Changing an antibody Fv against the minor tail protein

The target is the minor tail protein, whose residues carry no prefix: MASIDYVAKHIKDPDAVLDYPLGWKDWLVPGDTIVNATATLAGGTAAIDQVEHTNDVVTVWLSGGVVGQKCEITVHIVTDQGREDDRTILVTVKQR

The starting Fv, with heavy (H:) and light (L:) chains each numbered sequentially: VH: QVQLVQSGAEVKKPGASVKVSCKASGYTFDKYAMQWVRQAPGQGLEWMGEIVTFADYTEYTENFKDRVTMTRDTSTSTVYMELSSLRSEDTAVYYCARLALKKGSSTVLDVWGQGTLVTVSS VL: DIQMTQSPSSLSASVGDRVTITCGASENIDSFLNWYQQKPGKAPKLLIYGASNLEDGVPSRFSGSGSGTDFTLTISSLQPEDFATYYCQNDLSPDMTFGQGTKVEIK

Co-folded model of the target and the binder:
């Protein structure tokens, strides 16, 4: 069973659609690039609207949620050289 | 074994800046945010801010946002906290601490550096 | 910002005593509350997360309870190594503020 290694805390206004970039530039070996990125959400009622990536950044777009909820967003990448990695952000839904 | 090792004690004059380092070992550096907490002599713990090691984001408390800068160097697994325009009330022990996720979406400071005493005196 | 208020500021107790420390939050933080122990000259050490979950390696005489705005740390039978300062910490928002601390001293 994989444990969740944690990363950072963020705030989402429930009325916003917000993007959350996660970078792999320093993790990637020279010449390697992200070729696939997926994301999962656990907790709360927010939704992942979209997952996009560049060669070294994954951006996750979130909408919804109810004030007081916490959402764990885990991003999984696969690289051109066949490497894989996970990163998680914790998003708290709160009015700004 | 997970370990955070901070730079040594500093003595500064009012108006100067200090840059404290925190070197991580024993874990994957860019999978955990780092937070900074200070403690003035005889006082409680004061949260200063967070640096996200993999996304180049920082969050600072209102009291410090105009004077603090947190940076990282992933090649050496090191974070830095720089506090400028020092005053005598900035005399404190400064700690780095790793942010970890626990079940139920709790987060904790599970590993702490040994602390760095910064003394500001004229 | 969420303010955390601990009570008492200090207490004196004997080995074997039951010790209770309270922490109040200025707004509802559900169960997102951590407890730390700090001995003189040392960094803080995590005891309890999520109001009631004991961190691995922490003795079972420590327990936490509460939710919403009112939280309690209990030491069921105080030991010599438990003389320290205890801090609660808000874990609901990124600004992870601490209570002012409760110093537990030997009588």
């Amino acid at each position: 069973m994989a444990s969740i290694d944690y990363v950072a805390k963020h705030i989402k206004d429930p009325d916003a659609v917000l993007d959350y970039p996660l970078g792999w530039k320093d993790w990637l070996v020279p010449g390697d690039t992200i070729v696939n990125a997926t994301a999962t959400l656990a907790g709360g009622t927010a939704a992942i609207d979209q997952v996009e990536h560049t060669n070294d950044v994954v951006t996750v777009w979130l909408s919804g949620g109810v004030v007081g909820q916490k959402c764990e967003i885990t991003v999984h990448i696969v690289t051109d050289q066949g490497r894989e990695d996970d990163r998680t952000i914790l998003v708290t839904v709160k009015q700004r | 074994q997970v370990q955070l090792v901070q730079s040594g004690a500093e003595v500064k004059k009012p108006g100067a800046s200090v840059k404290v380092s925190c070197k991580a070992s024993g874990y994957t550096f860019d999978k955990y945010a780092m937070q900074w907490v200070r403690q003035a002599p005889g006082q409680g713990l004061e949260w200063m801010g967070e640096i996200v090691t993999f996304a180049d984001y920082t969050e600072y408390t209102e009291n410090f946002k105009d004077r603090v800068t947190m940076t990282r160097d992933t090649s050496t697994s090191t974070v830095y906290m720089e506090l400028s325009s020092l005053r005598s009330e900035d005399t404190a022990v400064y700690y780095c601490a790793r942010l970890a996720l626990k079940k139920g979406s709790s987060t904790v400071l599970d590993v702490w550096g040994q602390g760095t005493l910064v003394t500001v005196s004229s | 910002d969420i303010q955390m208020t601990q009570s008492p500021s200090s207490l004196s107790a004997s080995v074997g005593d039951r010790v209770t420390i309270t922490c109040g939050a200025s707004e509802n933080i559900d169960s997102f509350l951590n407890w730390y122990q700090q001995k003189p000259g040392k960094a803080p050490k995590l005891l309890i997360y999520g109001a009631s979950n004991l961190e691995d390696g922490v003795p079972s005489r420590f327990s936490g309870s509460g939710s919403g705005t009112d939280f309690t740390l209990t030491i069921s039978s105080l030991q010599p190594e438990d003389f320290a300062t205890y801090y609660c910490q808000n874990d609901l928002s990124p600004d992870m503020t601490f209570g002012q601390g409760t110093k537990v001293e030997i009588k």

All structures and binding outcomes here come from computation, not measurement.

Mutant 1. The H:A100E, H:L101V variant looks like a worse predicted binder than the starting design, which remains the template. The new glutamate only grazes the target's Val7. H:Leu101 rests against Ile4, whereas the shorter valine meets Val7 instead. Lost hydrophobic reach in CDR-H3 may be the cost.

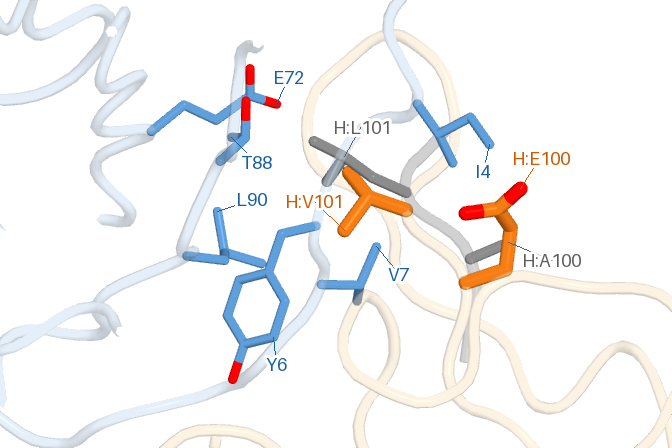
H:L101V and H:A100E near Ile4 and Val7, with old side chains gray, new ones orange and target residues blue. Each close-up shows one of several predicted models, with close polar atoms joined by dashes; some don't hold up in repeat predictions, and the text doesn't count them.

Mutant 2. The H:S105G, L:F32Y variant is predicted to bind less strongly. Glycine keeps the backbone hydrogen bond to Lys70 but gives up the serine's packing and its hydrogen bond to Glu72. Either ring at L:32 lies against Lys70, so the glycine is the likelier cause.

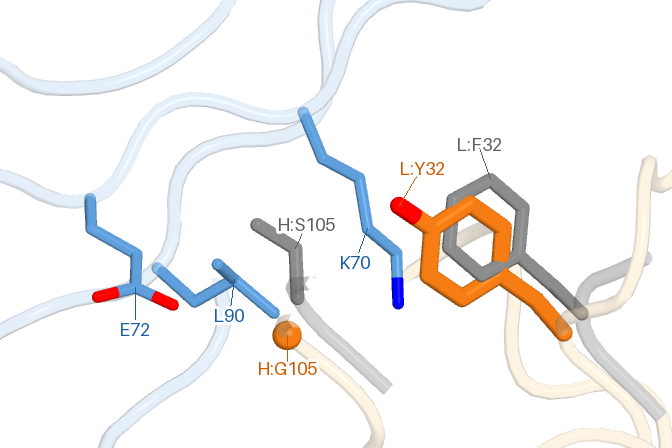
H:S105G and L:F32Y beside Lys70, Glu72 and Leu90.

Mutant 3. Following H:Y57R and L:F32V, the target is expected to be bound worse than by the template. The arginine in CDR-H2 keeps the contact with His10 and reaches Tyr20 and the Asp19 backbone. Valine, however, scarcely reaches Lys70, and losing the ring there may outweigh these gains.

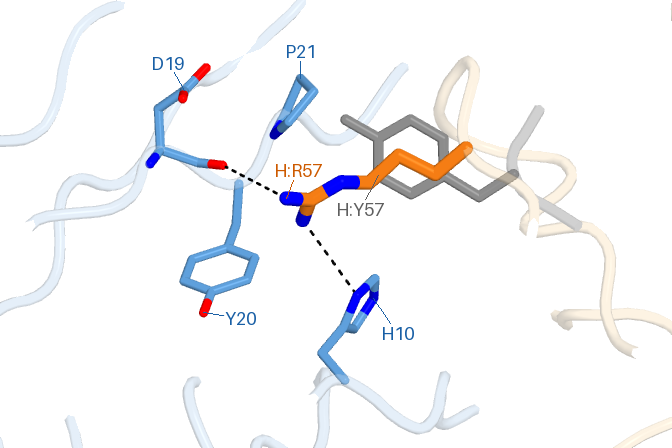
H:Y57R with His10, Asp19 and Tyr20.

Mutant 4. The H:L101K, L:D91Y variant looks like a far worse binder in the predictions, which yield no reliable placement. In the template, H:Leu101 touches Ile4, and L:Asp91 forms salt bridges with Lys9 and Lys70. Charging a hydrophobic contact and removing the lysines' acidic partner could both hurt.

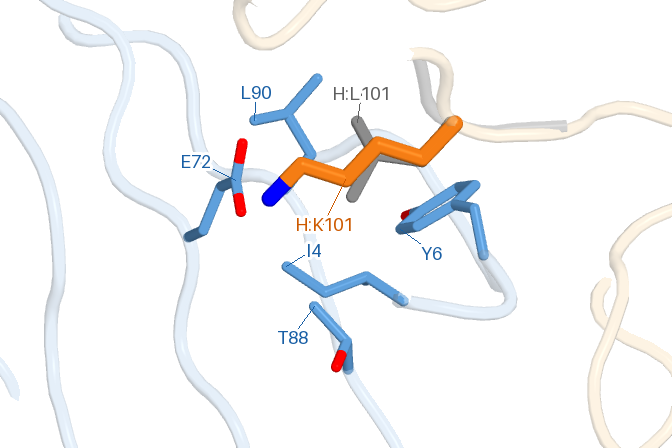
H:L101K laid onto the template's pose, near Ile4 and Tyr6.

Mutant 5. The H:A55D, H:S105R variant is predicted to bind more strongly and becomes the template. H:Ala55 only brushes Pro21, while aspartate hydrogen-bonds to the Gly23 backbone. The long arginine extends beyond the serine's partners, Lys70 and Glu72, to Gly43, Cys71 and Leu90. Elsewhere, H:Arg72 gains a salt bridge with Asp26, and H:Ala33 releases Val7 and Ala8. Either change could drive the gain.

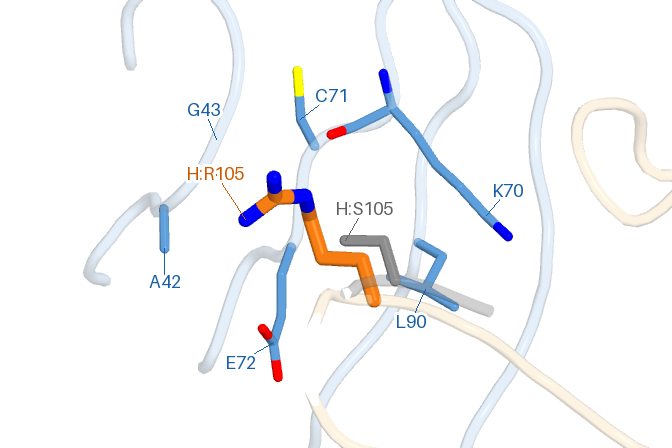
H:S105R among Gly43, Lys70, Cys71, Glu72 and Leu90.

Mutant 6. Following H:Y32R and H:L99D, predicted binding is far worse than the template's, and the complex cannot be modelled with confidence. H:Tyr32 has no lasting target contact, but H:Leu99 lies against Val7 and Lys9. Burying a carboxylate in its place is plausibly costly.

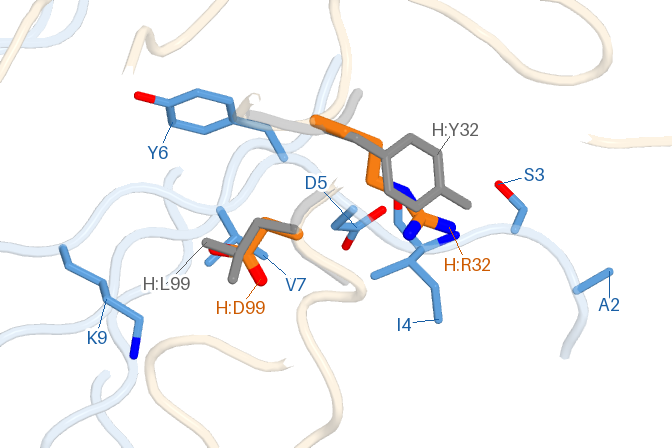
H:Y32R and H:L99D laid onto the template's pose, near Asp5, Val7 and Lys9.

Mutant 7. The H:F54N, H:Y57Q, H:R105Q, L:F32E variant looks like a far worse predicted binder. H:Phe54 nestles among Tyr6, Gly23, Trp24, Trp27 and Arg87, a largely aromatic patch that a small, polar asparagine seems unable to fill. Both glutamines also pack less than their predecessors. A new salt bridge from L:Glu32 to Lys70 does not compensate.

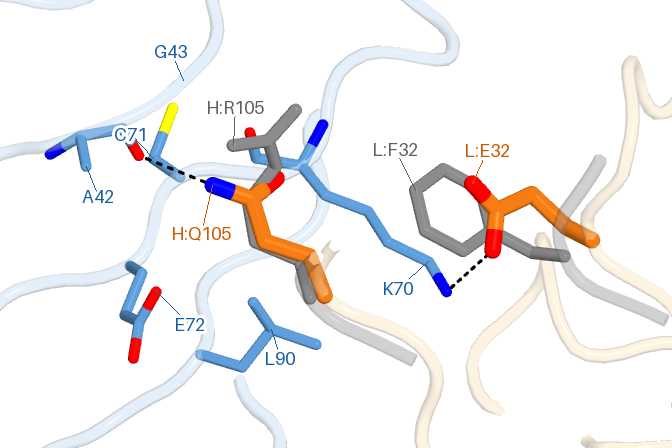
H:R105Q and L:F32E with Ala42, Lys70 and Glu72.

Mutant 8. The H:Y57K, L:D91L variant is predicted to bind far less strongly, with no dependable pose. The changes remove a ring from His10 and an acid from Lys9 and Lys70. They also make the binder more positive, which probably suits this basic surface poorly.

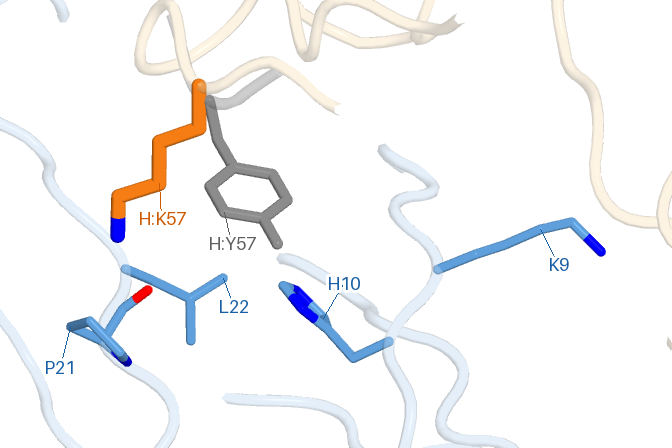
H:Y57K laid onto the template's pose, near Lys9 and His10.

Mutant 9. Following H:V52L and L:F32W, the target is expected to be bound less well. Leucine keeps the valine's contact with Ala8 but trades Tyr6 for Val7. Tryptophan stays on Lys70 and adds a hydrogen bond to the Gly68 backbone. These contacts do not explain the decline.

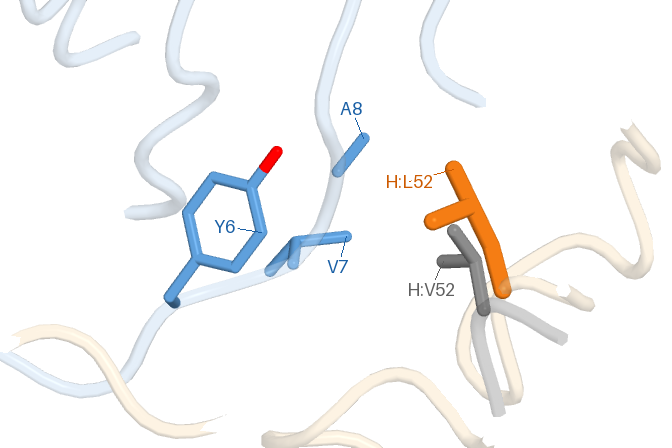
H:V52L beside Tyr6, Val7 and Ala8.

Mutant 10. The L:D91Q, L:L92V variant looks like a worse binder when modelled. Glutamine hydrogen-bonds to Lys70 but, being neutral, forfeits the aspartate's salt bridges. Valine loses the leucine's packing and backbone hydrogen bond at Thr92. Both changes appear to loosen CDR-L3's hold.

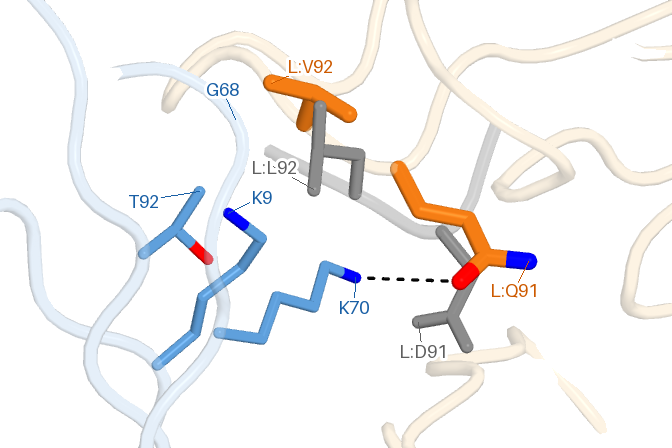
L:D91Q and L:L92V with Lys9, Lys70 and Thr92.

Mutant 11. The H:E50D, H:L99I, H:A100S, L:L92P variant is predicted to bind less strongly. H:50 and H:100 make little contact before or after, and H:99 shifts from Val7 and Lys9 to Tyr6. Proline, which constrains the backbone and lacks an amide hydrogen, loses the hydrogen bond and packing at Thr92, a plausible cause.

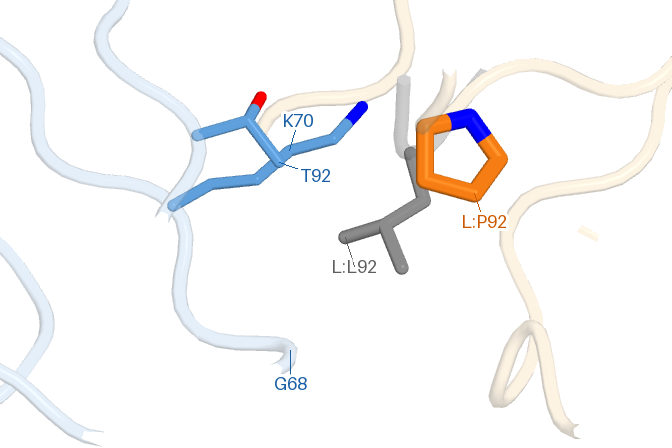
L:L92P near Gly68, Lys70 and Thr92.

Mutant 12. Following H:K31E, H:L99I, H:L101D and H:R105P, computed binding is far worse, and no trustworthy arrangement emerges. Judging from the template, glutamate would face Asp85, the lysine's salt-bridge partner, with like charge. Aspartate would meet hydrophobic Val7 and Leu90, and proline would lack the arginine's reach. Any of these could contribute.

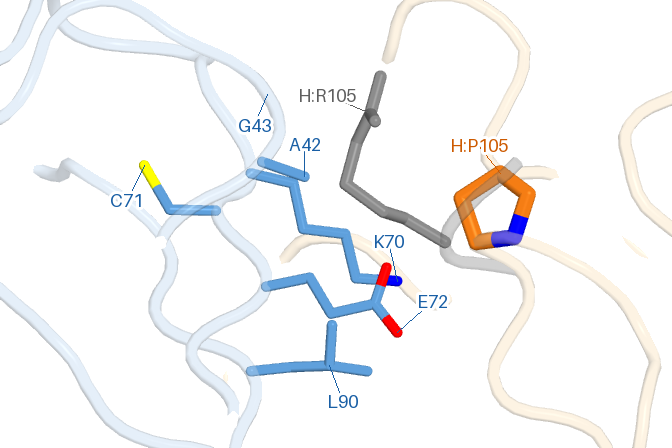
H:R105P laid onto the template's pose, near Lys70, Glu72 and Leu90.

Mutant 13. The H:K31R, H:V52A, H:T107V, L:F32Y variant looks like a better predicted binder and becomes the template. H:Arg31 keeps the Asp85 salt bridge and adds packing on Asp5 and a hydrogen bond to the Asp86 backbone, as suits a side chain rich in hydrogen-bond donors. L:Tyr32 stays on Lys70. H:Ala52 largely withdraws from Tyr6 and Ala8, while H:Val107 and L:Asp91 lose their polar links to Lys9. The arginine is an appealing explanation, but no mutant isolates it.

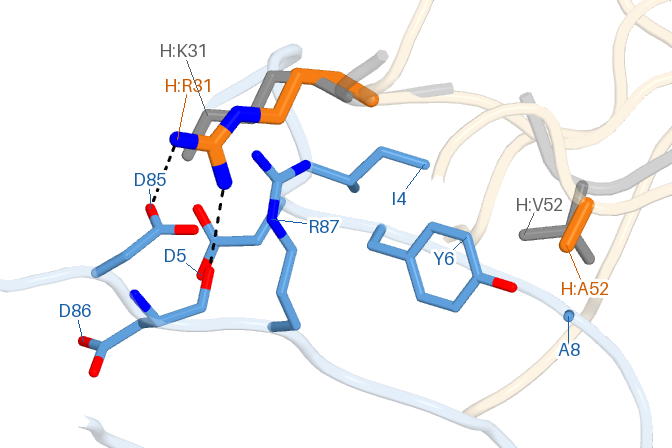
H:K31R and H:V52A with Asp5, Ala8, Asp85 and Asp86.

Mutant 14. The H:F54L, H:Y57Q variant is predicted to bind more strongly, and both changes enter the template. Leucine preserves the ring's packing on Gly23, Trp24 and Arg87, and its backbone now hydrogen-bonds to Asp5. Glutamine leaves the tyrosine's place against Ala8 and His10, hydrogen-bonding to Lys9 and the Pro21 backbone. Mutant 7 also carries H:Y57Q, so its decline may stem from the accompanying changes.

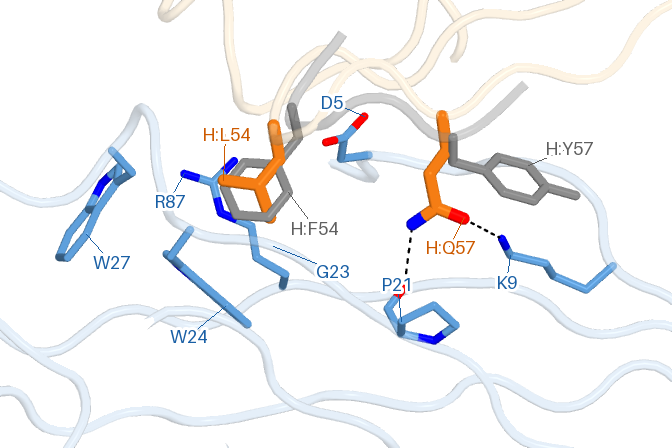
H:F54L and H:Y57Q with Asp5, Lys9, Pro21, Trp24 and Arg87.

Mutant 15. Following H:D55M and H:Q57E, the target is expected to be bound far worse. Methionine lies against Pro21 and Leu22 but drops the hydrogen bond to Gly23. Glutamate, unable to donate hydrogen bonds as glutamine does, finds no stable partner. H:Leu54 also slips off Gly23 and Trp24, suggesting that its polar neighbours help seat it.

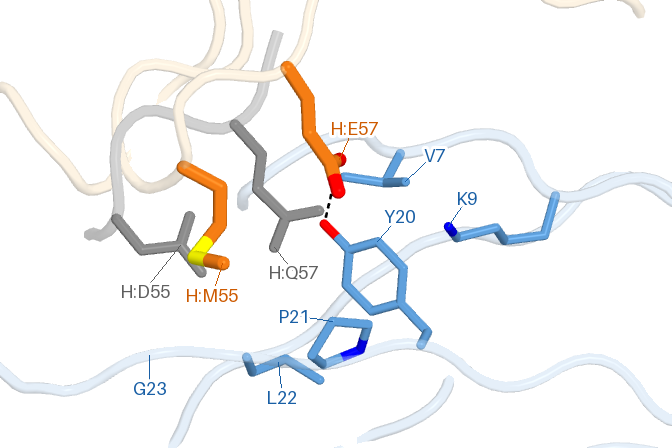
H:D55M and H:Q57E near Lys9, Pro21, Leu22 and Gly23.

Mutant 16. The H:L54Y, H:T58S variant looks like a far worse predicted binder. H:58 hardly engages the target in either form. Tyrosine exchanges Asp5, Gly23 and Trp24 for Tyr6 and Leu22, and H:Asp30 loses its bonds to Arg87. The larger, hydroxyl-bearing ring may fit this patch poorly.

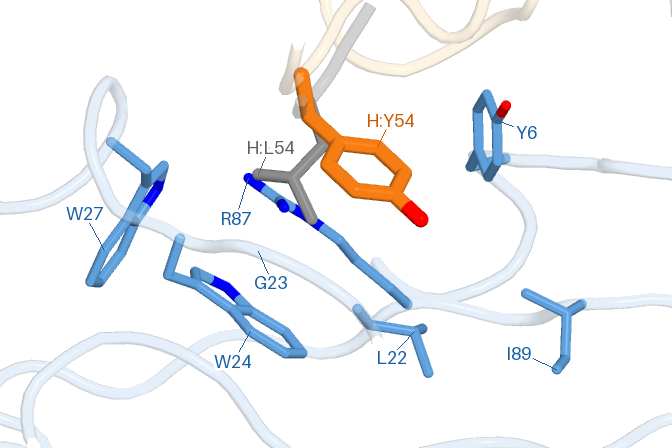
H:L54Y among Tyr6, Leu22, Trp24 and Arg87.

Mutant 17. The H:T53S, H:L54F variant is predicted to bind less strongly. Phenylalanine still covers Gly23, Trp24 and Arg87, but both changed positions lose their backbone hydrogen bonds to Asp5. Together with mutant 14, this suggests a preference for leucine, though neither tests it alone.

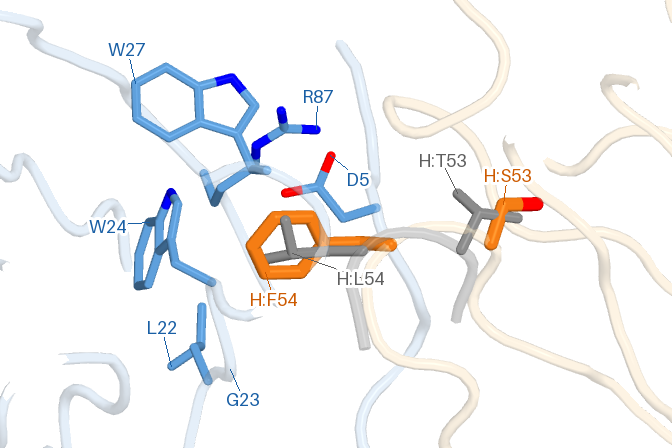
H:T53S and H:L54F with Asp5, Gly23, Trp24 and Arg87.

Mutant 18. Following H:D30Y and H:L99I, predicted binding is far worse than the template's. Tyrosine gains contact with Trp27 and lies against Arg87, but surrenders the salt bridge and backbone hydrogen bond to that arginine. Isoleucine keeps Tyr6 and loses Ile4. The missing charge pair is a likely cause, although every mutant carrying H:L99I also declines.

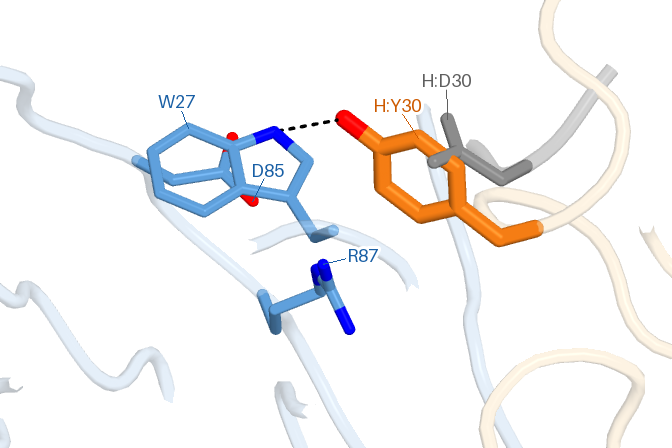
H:D30Y beside Trp27, Asp85 and Arg87.

The best design is mutant 14, predicted to bind far better than the start. It carries H:K31R, H:V52A, H:F54L, H:A55D, H:Y57Q, H:S105R, H:T107V and L:F32Y, and its interface is modelled with confidence.

Its sequence is: VH: QVQLVQSGAEVKKPGASVKVSCKASGYTFDRYAMQWVRQAPGQGLEWMGEIATLDDQTEYTENFKDRVTMTRDTSTSTVYMELSSLRSEDTAVYYCARLALKKGRSVVLDVWGQGTLVTVSS VL: DIQMTQSPSSLSASVGDRVTITCGASENIDSYLNWYQQKPGKAPKLLIYGASNLEDGVPSRFSGSGSGTDFTLTISSLQPEDFATYYCQNDLSPDMTFGQGTKVEIK

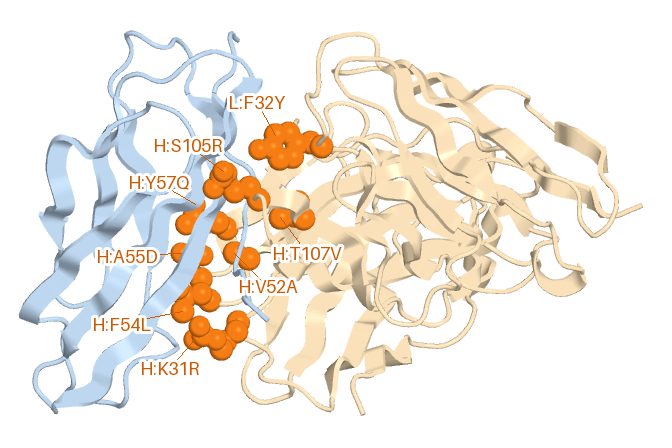
The final complex, with the target pale blue, the binder pale orange and side chains that differ from the start as orange spheres.

Because the changes come in groups, preferences at single positions are inferences. The predictions favor matched charges: H:Asp30 for the target's Arg87, H:Arg31 for Asp85, L:Asp91 for Lys70, and a long H:Arg105 that pairs with Glu72 while lying across Lys70 and Leu90. In CDR-H2, they favor a moderately sized hydrophobic H:Leu54 against Gly23 and Trp24, with polar H:Asp55 and H:Gln57 bonding to the target's backbone. They also favor leucines at H:99 and H:101 near Ile4, leucine at L:92 against Thr92, and phenylalanine or tyrosine at L:32 over Lys70.

They disfavor removing the acids at H:30 and L:91, charging H:99 or H:101, shortening H:105 or L:92, and placing asparagine or tyrosine at H:54. New contacts elsewhere do not appear to repay the loss of these anchors.